# Substitutions in a minibinder against a Microbacteriaceae Dps protein

The target, a DNA-binding ferritin-like protein (Dps family) from Microbacteriaceae: MTLTLRQPFSLVVMNTSLSWIERLVGSLDDKKQYRDYRARVSGLPADYRATADALERYLTHVGPTSDSATLLALLTDSVETLERGVERGDTVAAVVGDDPTVFADDLLARHPGESWLDGWIGTERRRLADAVRAATAGGAR

The starting design, an 86-residue minibinder: MTLAEKARKQFYYVFDDGDYSPPFVVIILRNLIKFLEKMEENGDRDEEKIEAAEVLAELIEENFPNLDEDERADLERIKEKLSRLQ

The target site included a hydrophobic stretch (W20, I21, L24, V25), the G26–S27 loop and a helix bearing K31, Y34 and R35. Beside these lay T60 through L72, with W116 and W120 beyond. The binder approached mainly through its first two helices and the loop between them.

All structures and binding effects here were predicted from modelled interfaces, not measured. Each mutant was compared with the parent, the best design up to that point.

## P23M + I28L + E37D

This mutant was more likely to bind, by the model, and became the parent. In helix 2, proline 23 had met only target Y34, whereas the longer methionine also reached T60, L71 and L72. Binder L28 kept the contact with target V25, and D37 formed a new salt bridge to target R127. Either added interaction could have helped.

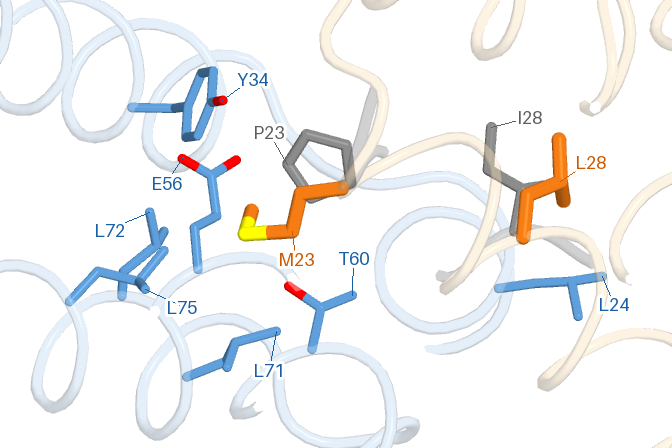
P23M and I28L near target L24, Y34, T60, L71 and L72, with old side chains gray, new ones orange and target residues blue. In every panel, a dashed line is a polar contact in that particular model; the text follows the consensus of the predictions, so the two can differ.

## L28V + K34L + L56F

Computed binding fell steeply. In the parent, binder L28 and L56 had rested against target V25, and K34 had hydrogen-bonded to target S66, which a leucine side chain cannot do. The model could not place the mutant reliably, so the cause remained uncertain.

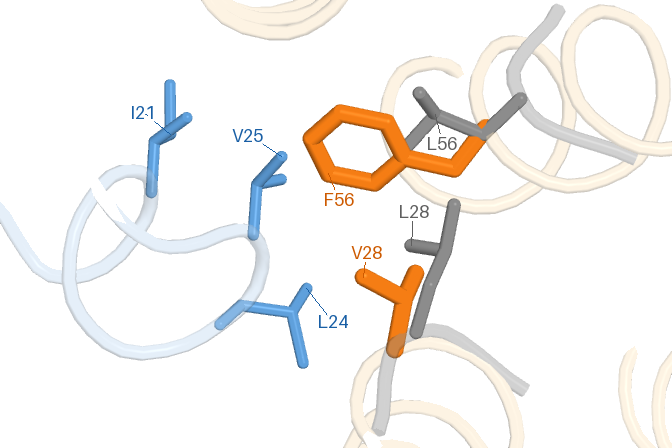
L56F and L28V near target I21, L24 and V25.

## N31T + D37G

The pair was predicted to destabilize the complex. Binder N31 had hydrogen-bonded to the backbone of target R23 and L24, while the shorter threonine merely touched L24. Glycine gave up the salt bridge to target R127 and may also have loosened helix 2.

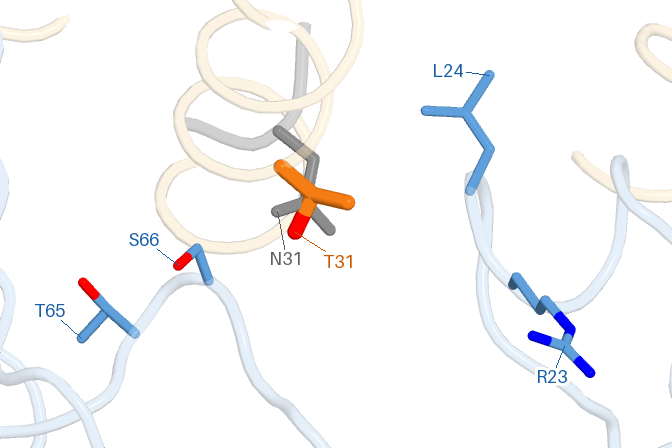
N31T beside target R23, L24, T65 and S66.

## A7Y + Y13M + D17L

These substitutions brought a large predicted loss. Binder A7 had grazed target I21, Y13 had leaned on target L28, and D17 had paired with target K31. Leucine removed that charge, but with no dependable model of the complex, no single substitution could be blamed.

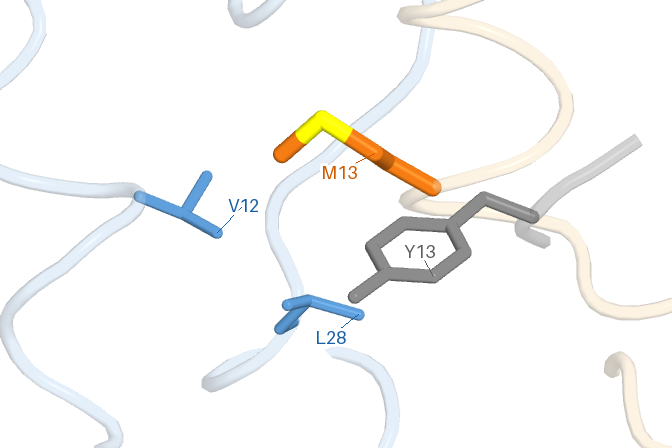
Y13M near target V12 and L28.

## L28R + L56F

Computed binding was essentially unchanged, and the parent stayed. Arginine kept the contact with target V25 and added hydrogen bonds to the backbone of R23, L24 and V25, while binder V14 and N31 lost interactions nearby, perhaps cancelling the benefit. Binder F56 covered target L24 and V25 as leucine had.

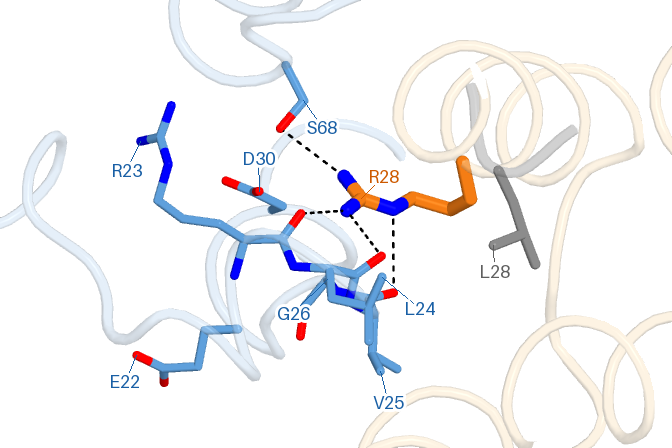
L28R among target R23, L24, V25 and G26.

## Y13A + D70Y

This pair was predicted to stabilize the complex and was carried forward. Alanine gave up the tyrosine's contact with target L28, but its backbone hydrogen-bonded to target K31, possibly because a small residue let helix 1 settle closer. In helix 4, tyrosine surrendered a salt bridge to target R57 and only brushed R57 and H61, which did not explain a gain.

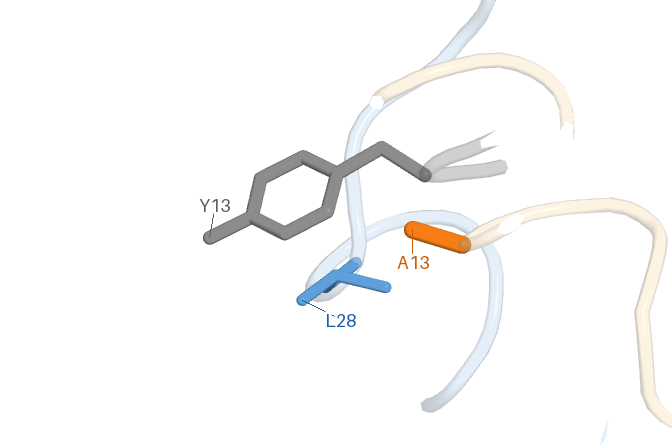
Y13A beside target L28.

## L28D + N31V

The mutant was far less likely to bind, by the model. Aspartate scarcely reached target L24 and V25, where leucine had sat snugly, and put a negative charge by a hydrophobic surface. Valine touched target R23 and S66 but could not reproduce the asparagine's hydrogen bonds to the target backbone. Binder A13 and D17 also let go of target K31.

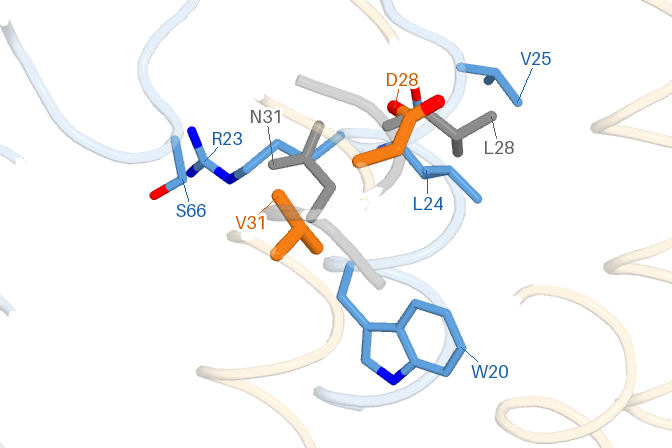
N31V and L28D near target R23, L24, V25 and S66.

## F24Y + I27L + L32A

Computed binding went down. Binder Y24 added hydrogen bonds to the backbone of target D30 and K31, and L27 extended from target L71 to T65 and S68. However, alanine 32 lost most of leucine's contact with target L24, and binder L28 and N31 shed contacts in that same stretch. Thinner coverage there may have outweighed the additions.

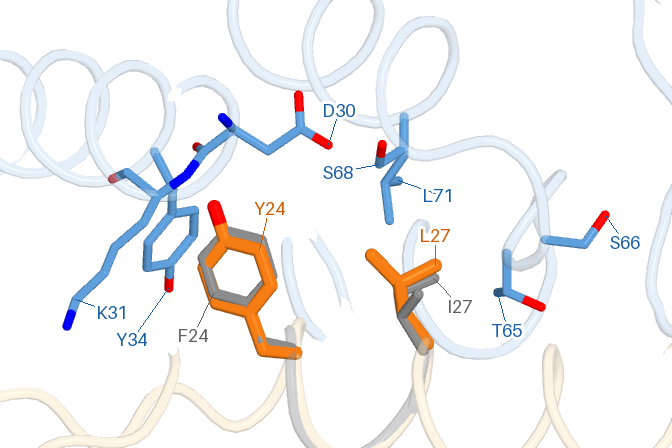
F24Y and I27L near target D30, K31, Y34, S68 and L71.

## N42E + D46V + R77M

There was no clear predicted change, and the parent was retained. Binder positions 42 and 46 made no lasting target contact before or after. Methionine 77 lay against target T123, where arginine had skimmed W116 and W120, suggesting little to gain from that exchange at the rim.

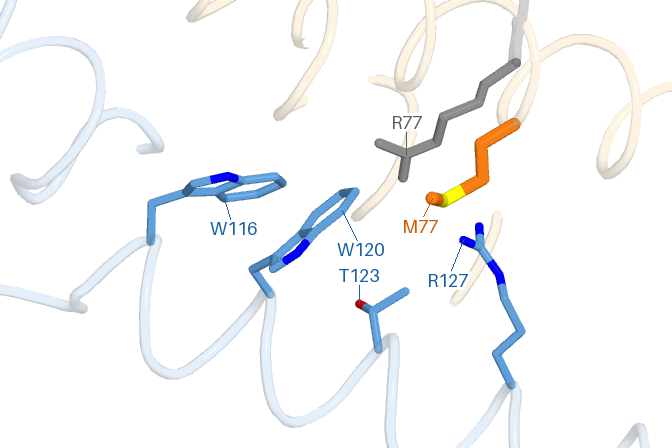
R77M near target W116, W120 and T123.

## F11I + D19K + Y70L

The result was a predicted loss. Binder I11 and L70 made firmer contact than their predecessors with target V25 and H61, respectively. Lysine, however, reversed the charge at loop position 19 and broke its salt bridge to target R35. Binder D17 lost its bridges to target K31 and R35, which a new one from D16 to R35 apparently did not offset.

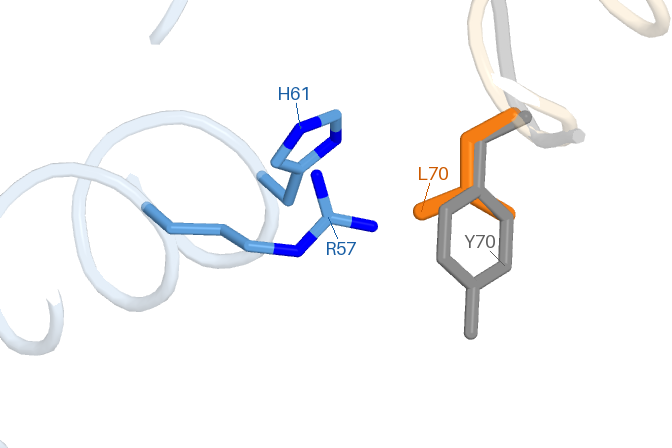
Y70L beside target R57 and H61.

## A7Y + D19W + S21E

This combination was predicted to destabilize the complex severely. Tyrosine 7 reached target I21 and L24, but binder L3 left target W20 and A13 lost its bond to target K31, as though the bulk had displaced helix 1. Tryptophan forfeited the salt bridge to target R35 and found no replacement. Binder E21 stayed against target Y34, like the serine.

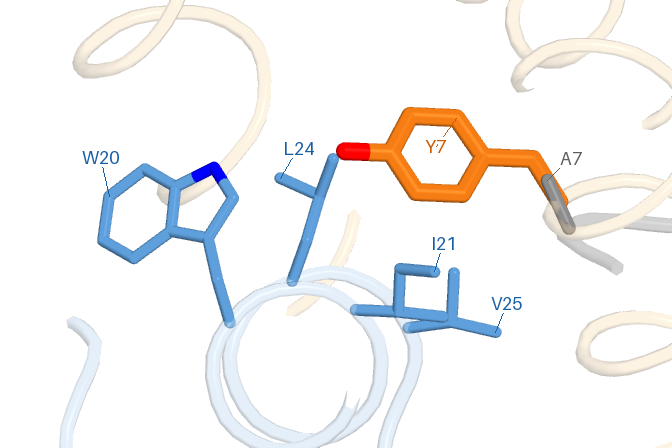
A7Y near target W20, I21, L24 and V25.

## K6Y + R30M

Computed binding dropped sharply. Tyrosine 6 improved on lysine's glancing contact, meeting target L18 and I21 and hydrogen-bonding to E22. Methionine 30 lay against target T65 and W116 but lacked arginine's hydrogen bonds to the backbone of T60 and H61. Losing those was a plausible cause, though binder D17, L32 and I33 lost contacts too.

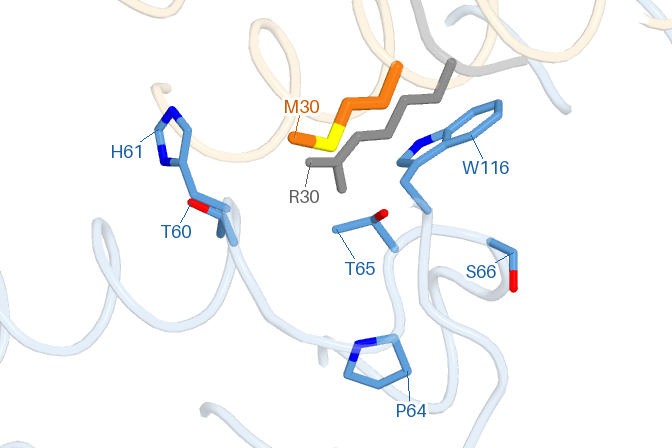
R30M among target T60, H61, T65 and W116.

## V14I + I27L + R77K

The mutant showed a predicted gain and became the parent. Isoleucine 14 kept valine's backbone bond to target K31 and spread from target V25 across G26, S27 and L28, probably fitting that turn more fully. Binder L27 added target S68 to L71, and K77 had no lasting contact. I27L had also appeared in a losing mutant, so its own effect was unclear.

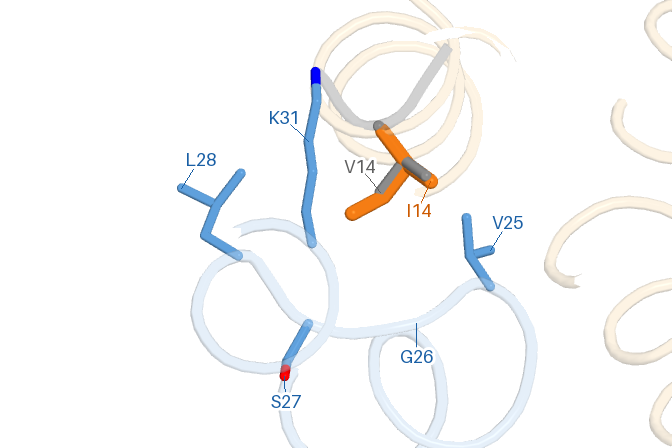
V14I against target V25, G26, S27, L28 and K31.

## K6I + L27N + R30K

This mutant was less likely to bind, by the model. Isoleucine 6 gained contact with target L18 and I21, but asparagine 27 only skirted S68 and L71, which leucine had covered. Lysine 30 preserved the hydrogen bonds to the backbone of target T60 and H61 without arginine's close fit against H61, T65 and W116.

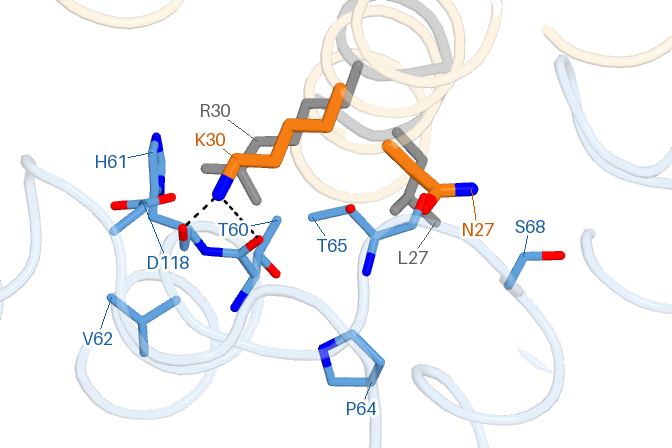
R30K and L27N near target T60, H61, T65 and S68.

## K6I + R30K + D74M

Computed binding held about level, so the parent stayed. Isoleucine 6 again met target L18 and I21. Lysine 30 bonded to the backbone of target T60, G63 and T65, and both it and methionine 74 touched W116, which the aspartate had hardly reached. Since the preceding mutant shared K6I and R30K, either L27N had been costly or D74M compensated here.

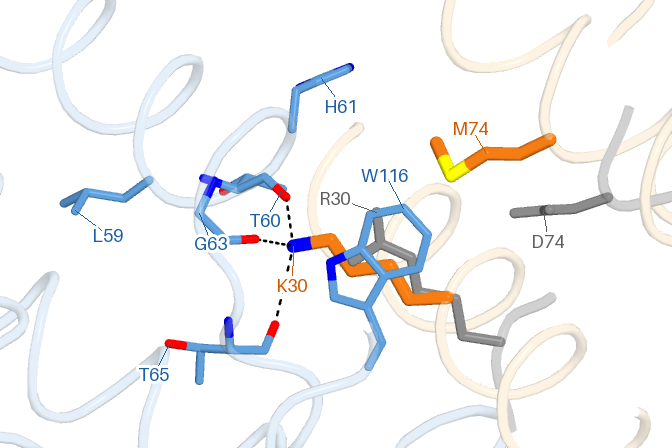
R30K and D74M near target T60, G63, T65 and W116.

## Q10E + V26I + L28V

The predicted loss was large. Binder Q10 had touched target V25 and hydrogen-bonded to the G26 backbone. Glutamate did neither and brought a negative charge near target E22, a likely repulsion. Valine 28 kept target V25 but lost L24, while isoleucine 26 added target H61 to its T60 contact.

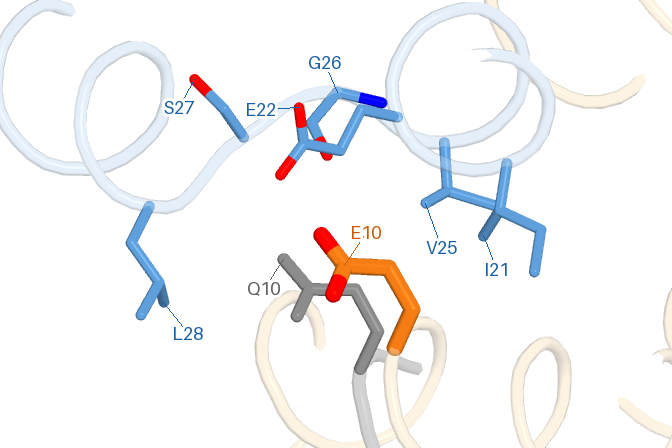
Q10E near target I21, E22, V25 and G26.

## R8E + L27H

Computed binding went up, and both substitutions were kept. Binder position 8 had no lasting target contact with either charge, making L27H the likelier source. Histidine gave up leucine's contact with target L71 but fitted against T65, S66 and S68 and hydrogen-bonded to the backbone of R23, L24 and S66. Its ring seemed to combine bulk and polarity in a way that asparagine had not.

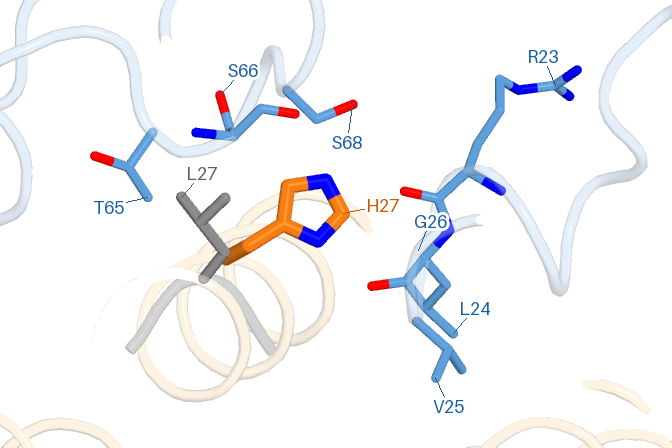
L27H among target R23, L24, T65, S66 and S68.

## The resulting design

The R8E + L27H mutant was the best overall: MTLAEKAEKQFYAIFDDGDYSPMFVVHLLRNLIKFLDKMEENGDRDEEKIEAAEVLAELIEENFPNLDEYERADLEKIKEKLSRLQ

It carried R8E, Y13A, V14I, P23M, I27H, I28L, E37D, D70Y and R77K. It was far more likely to bind than the starting design, by the model, and its interface was predicted with confidence. Binder Y70 now lay against target H61, W120 and E124, hydrogen-bonding to E124.

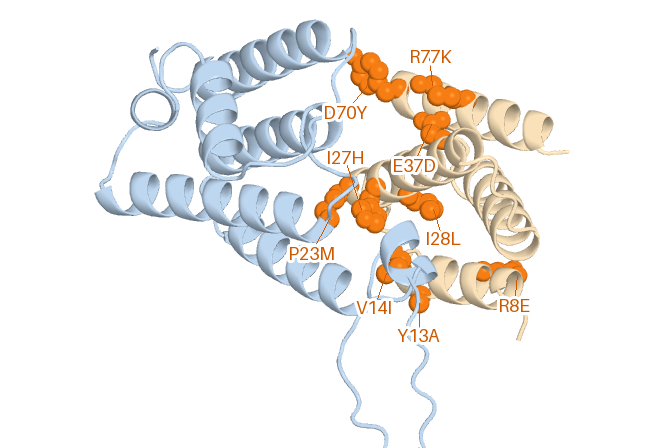
The whole final complex, with the target pale blue, the binder pale orange and side chains that differ from the start as orange spheres.

## What this target wants from a binder

The predictions favored hydrophobic cover over target W20, I21, L24 and V25, supplied by binder L3, I14, L28, L32, F35 and L56. Binder M23 and F24 enclosed target Y34, with the methionine reaching L71 and L72, and a small residue suited binder position 13. At binder position 28, leucine served well and arginine was tolerated alongside L56F, while valine and aspartate appeared only in large predicted losses.

They also favored polar side chains that reached exposed target backbone: binder Q10 at target G26, H27 at R23, L24 and S66, R30 at H61 and G63, and N31 at S66. Lysine could stand in at binder position 30 in one combination. Acidic residues in the binder's first loop complemented target K31 and R35, although the exact pairings shifted.

The predictions argued against removing that loop's negative charge, placing an acid beside target E22, putting nonpolar residues at binder positions 30 or 31, and adding tyrosine at binder position 7. Every substitution was tested in combination, so these preferences remained inferences.